Designing a minibinder against an AraC family regulator

The target, an AraC family transcriptional regulator from Sphingobacteriaceae: MVNKVINDFHSNLEGYFANEAARSGFPSVAYFAEKAFLSTNYFGDLVKHLTGKSATDYIQNYAITLAQQKLLNSTLTIGEISRSLGFEYPNYFAFFFRRKTGLSPTDYRKQSE

The starting binder, a 74-residue helical protein: MPSPEERAFERKADRKIELAASSEDDDEAINAMMWLMQNPDRPQVRRAFARLLERAPRDDLDEGALAFLRELIQ

Predicted complex (target, then binder):
């Protein structure tokens, strides 16, 4: 059964990356907990209970999916992608992406060419 | 003379630098980096990075982590 909290979390996450991340930075769990009118700890526990993954993991995995889409479907530079997702430091984005996927952003894009 | 709080922070900075640069656990490394980004201008973080570079064999360190850490502490 899909819980309203998880559906709202996903919708808010989608809206944040579309409309806010470039300006406001990579989102925190606290931001989404606040949107749900829950404490950060309670929200995190609920997400973990319902999905088996931490709220942090949920957010990070969504960001990786977007990064992969942008790498494959656009000519944006690594720096531009990094900024669009709210990463202040392109080298952190590259580190983050490689740790999550096993490939640098550049190699990921090349693998698909 | 450093306070107890300053010494505790410096030990934490040493730990986070080590995790970010050498942990095989991806989440552990990512989370350590996130903590370091929140504290980039503290002298303790700069010293911890310098200590890592002086003592750790380069082959044991994540080059992507090093690239970011150099950028962070400029």

The target's site combines aromatic residues (Phe26, Phe87, Tyr89, Tyr92, Phe95, Phe96), a basic stretch (Arg98, Arg99, Lys100) and polar groups such as Asp57, Gln60 and Asn91. The binder meets it mainly with its second and fourth helices. Nothing here is measured in a lab: every structure and outcome is a computed prediction. Substitutions are always in the binder, and each mutant is made from, and compared with, the best design so far.

Is a mutant with Glu5→Ala, Met33→Phe and Glu71→Gln a stronger or weaker binder? Glu5 has no steady contact, Met33 rests against the target's Tyr92 and Phe95, and Glu71 lies against its Tyr89 and hydrogen-bonds to its Asn91. Much weaker, by prediction, so the starting design stays. No reliable bound structure emerges. A rigid ring may fit poorly where flexible methionine sat, though any of the three could be responsible.

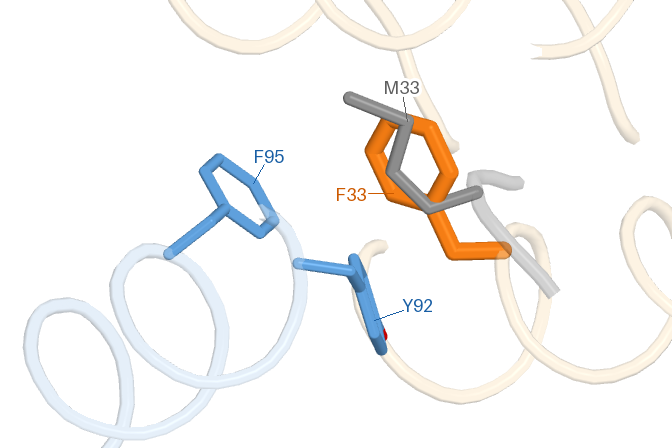
Met33→Phe beside the target's Tyr92 and Phe95, with the old side chain gray, the new one orange and target residues blue. Dashes in these pictures mark polar contacts in a single prediction; only those that persist from model to model count as bonds in the text.

Is the interaction likely to be reinforced by Glu18→Met, Ile30→Val and Met33→Phe? Glu18 is off the interface, while Ile30, a helical turn from Met33, nestles against the target's Phe96, Arg99 and Lys100. No, it is likely badly undermined. Again the binder finds no convincing placement, and the recurring Phe33 becomes a suspect.

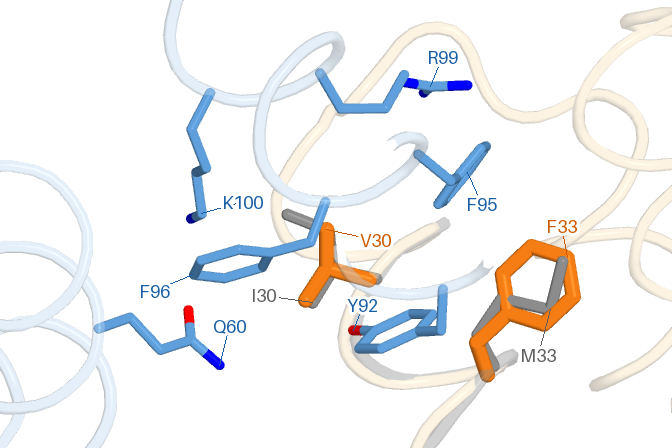
Ile30→Val and Met33→Phe near the target's Tyr92, Phe95, Phe96 and Arg99.

Do Asp27→Asn, Phe68→Tyr and Glu71→Lys hurt binding? Asp27 sits near the like charge of the target's Asp57, and Phe68 joins Glu71 against the target's Tyr89 and Asn91, also touching its Tyr92. Yes, predicted binding suffers heavily. Asn27 does hydrogen-bond to Asp57, but Tyr68 moves to the target's Ala94 and Phe95, and Lys71 loses steady contact. The binder's Leu72 leaves Tyr89, and its Asp25 loses a backbone hydrogen bond to the target's Arg99. Dislodging the fourth helix's contacts probably outweighs relieving the repulsion.

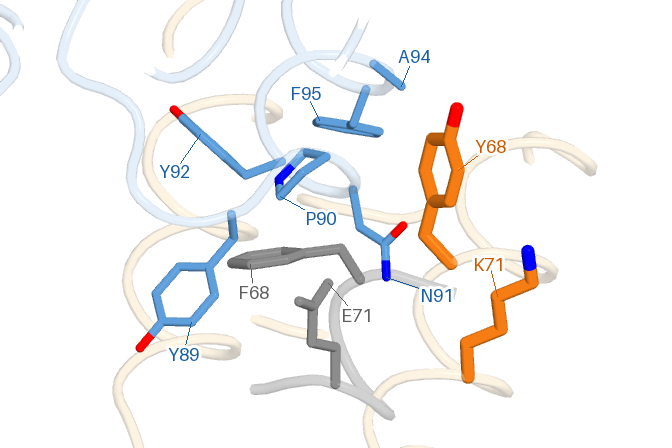
Phe68→Tyr and Glu71→Lys with the target's Tyr89, Asn91, Tyr92, Ala94 and Phe95.

Can you tell whether Ala20→Leu, Met34→Gly and Ala65→Val damage the interface? Ala20 grazes the target's Phe95, Ala65 presses on it, and Met34 brushes the target's Gln60 and Tyr92. Yes, binding likely suffers severely, and no dependable complex forms. Larger side chains may crowd Phe95, while glycine removes a hydrophobic group and could loosen the second helix.

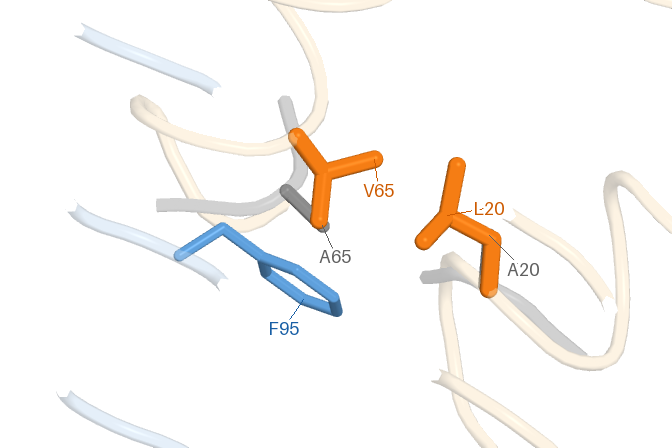
Ala65→Val and Ala20→Leu around the target's Phe95.

Do Arg11→Ala, Ala65→Gly and Glu71→Gln make a stronger or weaker binder? Arg11 has no steady partner, Ala65 meets the target's Phe95, and Glu71 its Tyr89 and Asn91. Stronger, the prediction says, and all three carry forward. Ala11 stays clear, Gly65 only skims Phe95, and neutral Gln71 lies against the target's Tyr89 and Tyr92. In the second helix, Ala29 gains the target's Arg99, Met33 gains its Phe96, and Asn31 hydrogen-bonds to its Gln60. Meanwhile the binder's Asp25 and Asp62 lose their bonds to Arg99, and Phe68 leaves Tyr89. Extra room at position 65 may let the helices settle differently, though the credit belongs to the set.

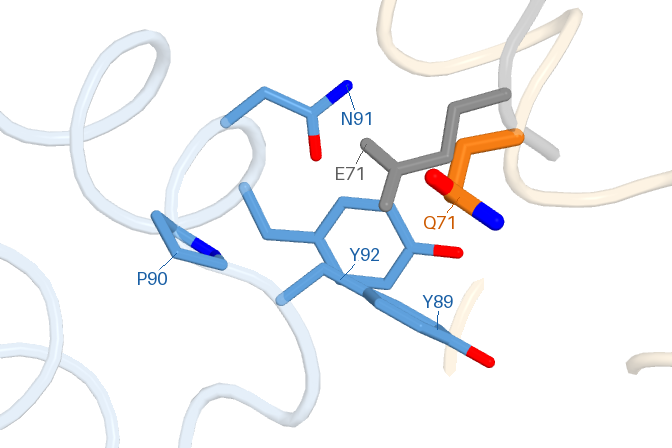
Glu71→Gln with the target's Tyr89, Pro90, Asn91 and Tyr92.

Are Ile30→Val, Met33→Phe and Met34→Leu likely to reinforce this new interface? All three old side chains touch the target's Phe96, with Ile30 also on its Arg99 and Lys100, Met33 on its Tyr92 and Phe95, and Met34 now on its Phe26 and Phe87. No, they likely undermine it greatly. The bound arrangement becomes uncertain, as in each earlier mutant carrying Phe33, so we cannot judge the other two from this.

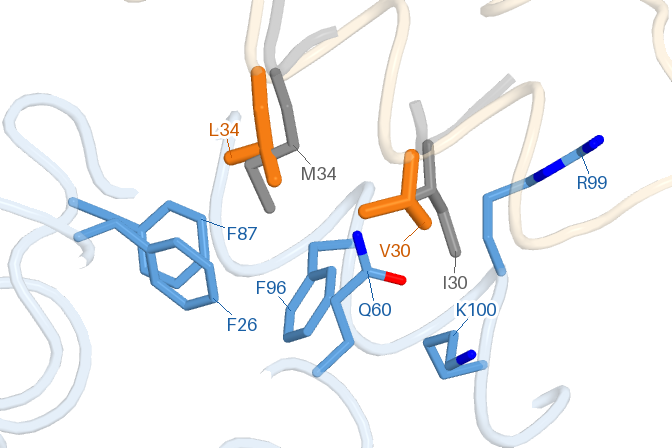
Ile30→Val and Met34→Leu among the target's Phe26, Phe87, Phe96, Arg99 and Lys100.

Do Ala20→Ile, Ile30→Phe and Gln38→Asp hurt binding? Ala20 lightly touches the target's Phe95 and Arg99, Ile30 sits against its Phe96, Arg99 and Lys100, and Gln38 grazes its Ser28. Yes, expected binding falls sharply, with no trustworthy structure to inspect. Phenylalanine may be too large for the space Ile30 fills.

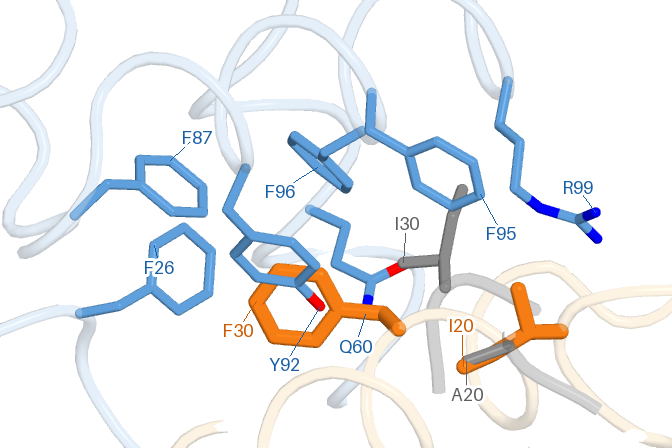
Ile30→Phe and Ala20→Ile near the target's Phe95, Phe96 and Arg99.

Would Ala13→Ile, Met34→Phe and Leu61→Ala damage the interface? Only Met34 has steady contacts, with the target's Phe26, Phe87 and Phe96. Yes, binding likely suffers a great deal, and the binder has no settled position. Another ring may overfill this aromatic patch, or the other substitutions may disturb the binder's own fold.

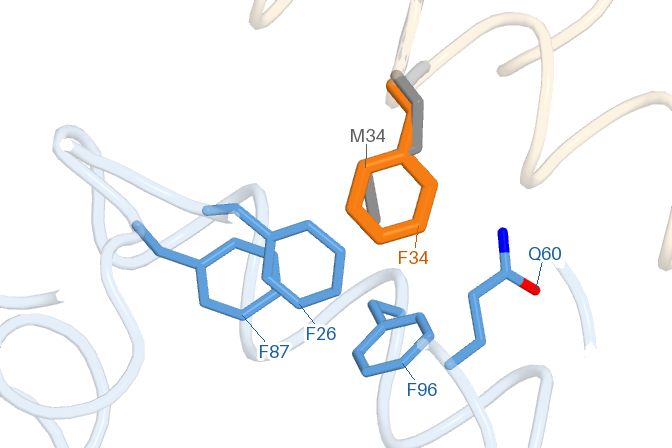
Met34→Phe with the target's Phe26, Gln60, Phe87 and Phe96.

Is the Glu24→Arg, Asp26→Glu and Ala29→Ser mutant stronger or weaker? All three positions face the target's Arg99: Glu24 brushes it, Asp26 forms a salt bridge with it, and Ala29 rests on it. It is predicted to be far weaker, without a credible docked structure. Glu26 keeps the charge but changes the reach, and Arg24 may bring repulsion.

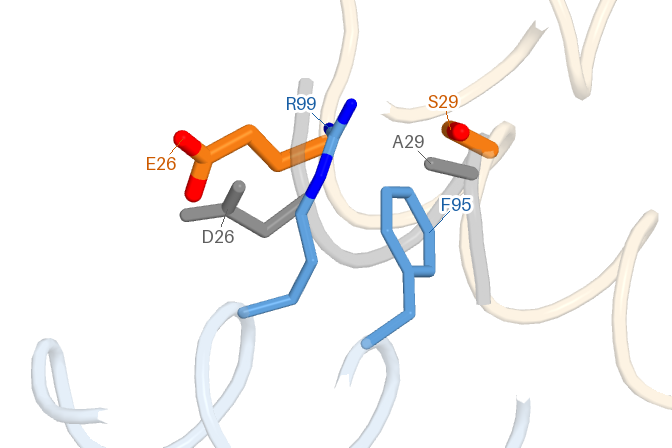
Asp26→Glu and Ala29→Ser beside the target's Phe95 and Arg99.

Is the interaction likely to be reinforced by Gln38→Arg, Asp62→His and Leu72→Met? Gln38 skims the target's Ser28, Asp62 pairs with its Arg98, and Leu72 has a backbone hydrogen bond to its Tyr92. No, it is likely much undermined. No clear complex results, plausibly because histidine cannot supply the negative charge for the salt bridge.

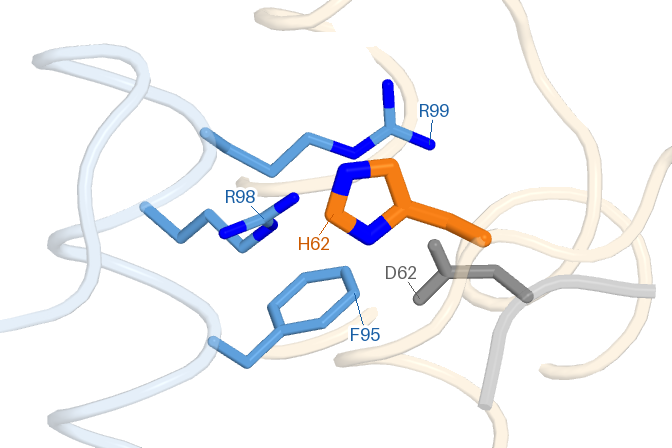
Asp62→His near the target's Phe95, Arg98 and Arg99.

Do Ser23→Tyr, Asp26→Trp and Met33→Ile hurt binding? Ser23 holds the target's Arg99 by a backbone hydrogen bond, Asp26 holds it by charge, and Met33 contacts the target's Tyr92, Phe95 and Phe96. Yes, modelled binding is far poorer, and the placement is unreliable. Bulky rings may disrupt the grip on Arg99, and branched isoleucine may not mould to the aromatics as methionine does.

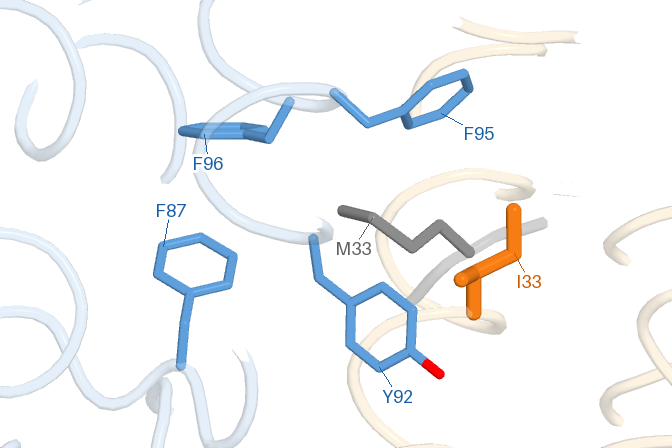
Met33→Ile among the target's Phe87, Tyr92, Phe95 and Phe96.

Could you say whether Ala20→Val, Met34→Leu and Asp41→Gln damage the interface? Ala20 just reaches the target's Phe95 and Arg99, Met34 lies on its Phe26, Phe87 and Phe96, and Asp41 has no steady contact. No, they likely benefit binding, and this becomes the best design so far. Val20 now sits firmly on Phe95, Leu34 keeps Phe26, and Gln41 stays out of contact. The binder's Ala29 shifts from Arg99 to Phe95, and its Asp62 regains the Arg99 salt bridge. Valine may fill a gap too small for the leucine and isoleucine tried earlier, though none was tested alone.

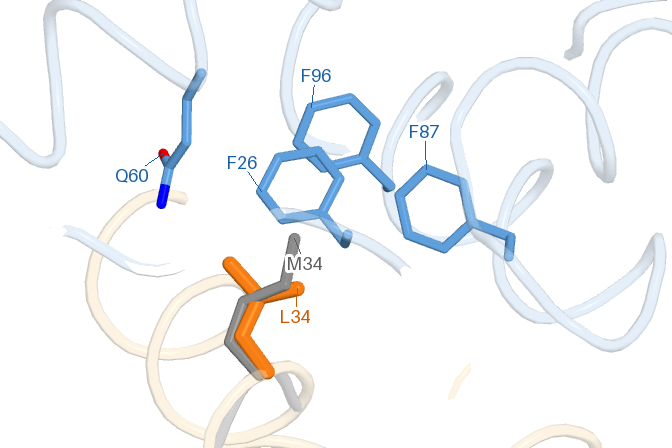
Met34→Leu with the target's Phe26, Gln60, Phe87 and Phe96.

Do Met1→Ser, Lys16→Ala and Met33→Phe give a stronger or weaker binder? Met1 and Lys16 have no steady partners, while Met33 now rests on the target's Phe95 and Phe96. Far weaker, as computed. Ser1 and Ala16 remain out of contact, but Phe33 trades Phe96 for the target's Tyr92 and the binder shifts. Its Ala29 leaves Phe95, and its Leu72 loses the backbone bond to Tyr92. This is our best hint that a ring at position 33 pushes the interface out of register.

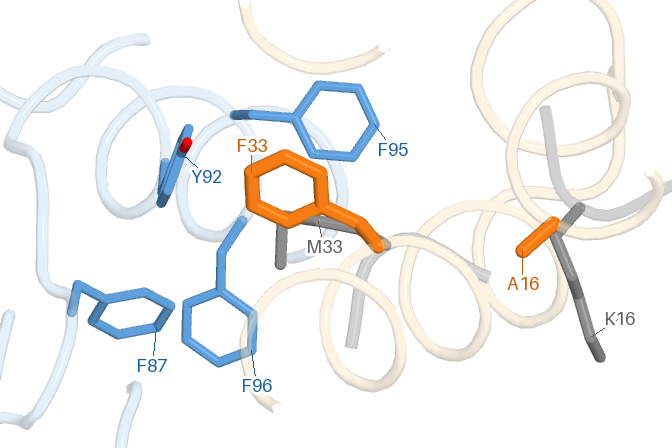
Met33→Phe and Lys16→Ala, shown with the target's Phe87, Tyr92, Phe95 and Phe96.

Are Gln38→Thr, Asp62→Tyr and Gln71→Leu likely to reinforce the interaction? Gln38 grazes the target's Ser28, Asp62 bridges its Arg98 and Arg99, and Gln71 lies on its Tyr89 and Tyr92. No, they likely weaken it severely, leaving no believable bound structure. Losing the charge at position 62 is again a plausible cause.

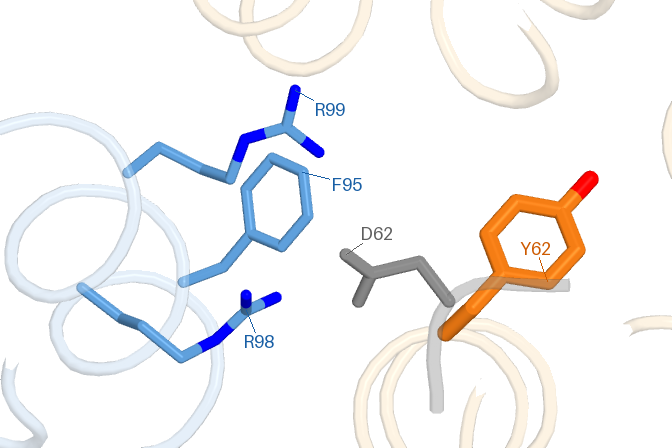
Asp62→Tyr, laid onto the earlier design's pose, near the target's Phe95, Arg98 and Arg99.

Do Ile30→Val, Pro43→Gly and Phe49→Tyr hurt binding? Ile30 touches the target's Phe96, Arg99 and Lys100, and the other two, in the third helix, make no steady contact. No, predicted binding is essentially unchanged, so the best design so far stays. Val30 keeps the same partners, Gly43 and Tyr49 gain none, and the binder's Asp27 forms a salt bridge with Lys100. Valine seems tolerable, which casts more suspicion on Phe33, its earlier companion.

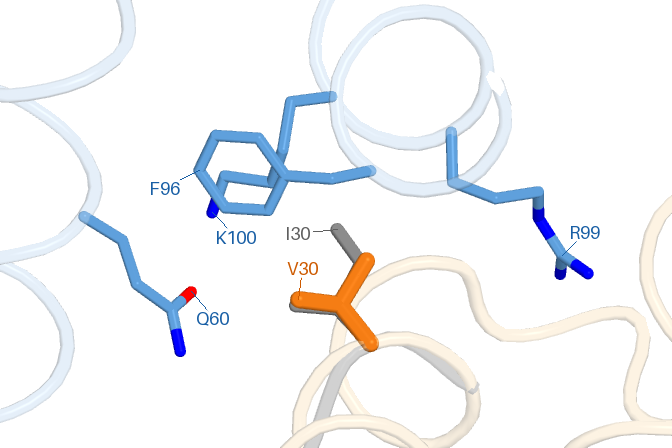
Ile30→Val with the target's Gln60, Phe96, Arg99 and Lys100.

Would Asp26→Tyr, Ile30→Thr and Phe68→Leu damage the interface? Asp26 pairs with the target's Arg99, Ile30 adjoins it and the target's Phe96 and Lys100, and Phe68 leans on the target's Tyr92. Yes, binding likely suffers greatly, and no firm placement appears. The salt bridge cannot form, and threonine, though shaped like valine, puts a hydroxyl where a nonpolar group seems preferred.

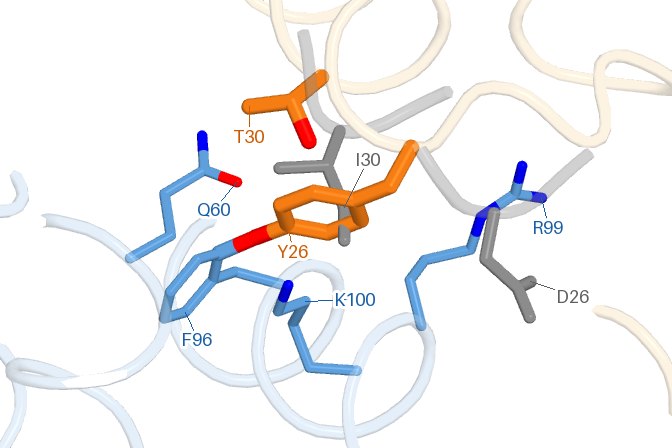
Asp26→Tyr and Ile30→Thr near the target's Gln60, Phe96, Arg99 and Lys100.

Is the Asp26→Arg, Asp62→Ser and Gly64→Leu mutant stronger or weaker? Both aspartates pair with the target's Arg99, Asp62 also with its Arg98, and Gly64 brushes its Phe95 and Arg98. Much weaker in the prediction, with no well-defined complex. Removing both acids and adding a positive charge probably turns attraction to this basic stretch into repulsion.

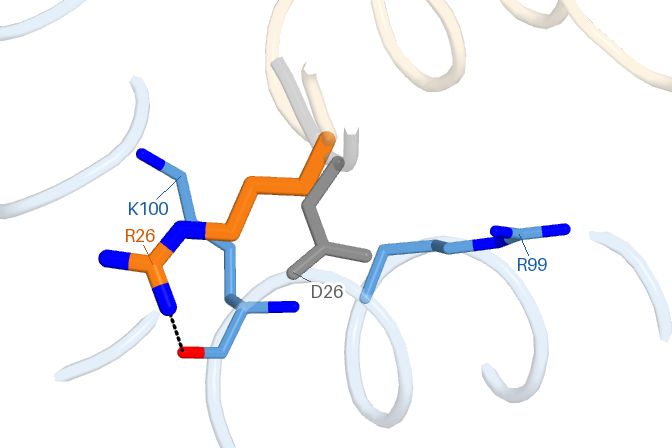
Asp26→Arg beside the target's Arg99 and Lys100.

The best design overall carries Arg11→Ala, Ala20→Val, Met34→Leu, Asp41→Gln, Ala65→Gly and Glu71→Gln. It is predicted to bind far better than the start, and its interface is modelled with confidence.

The final sequence: MPSPEERAFEAKADRKIELVASSEDDDEAINAMLWLMQNPQRPQVRRAFARLLERAPRDDLDEGGLAFLRQLIQ

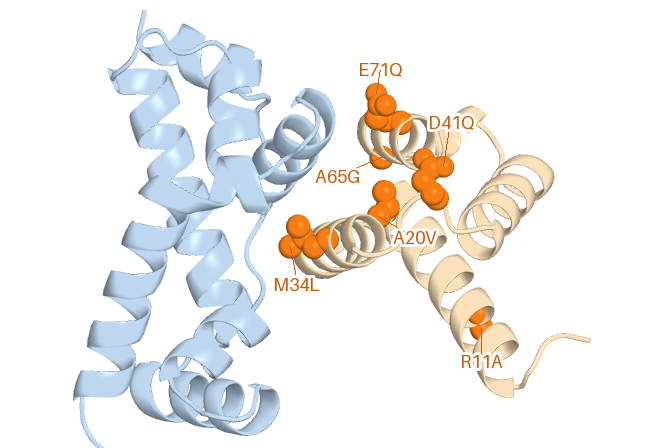
The whole final complex, with the target pale blue, the binder pale orange and side chains that differ from the start as orange spheres.

So what does this target want? Since substitutions always came in threes, each preference is an inference. The predictions favor aspartates at binder positions 26 and 62 facing the target's Arg98 and Arg99, supported by backbone hydrogen bonds from Ser23 and Asp25 to Arg99. Against the target's aromatic surface they favor moderate aliphatic side chains: valine at 20, isoleucine or valine at 30, methionine at 33 and 37, and leucine at 34. Along the fourth helix they favor glycine at 65, phenylalanine at 68 against the target's Tyr92, and glutamine at 71 against its Tyr89 and Tyr92. They argue against replacing either aspartate, placing rings at 30, 33 or 34, making position 30 polar, or adding bulk at 65.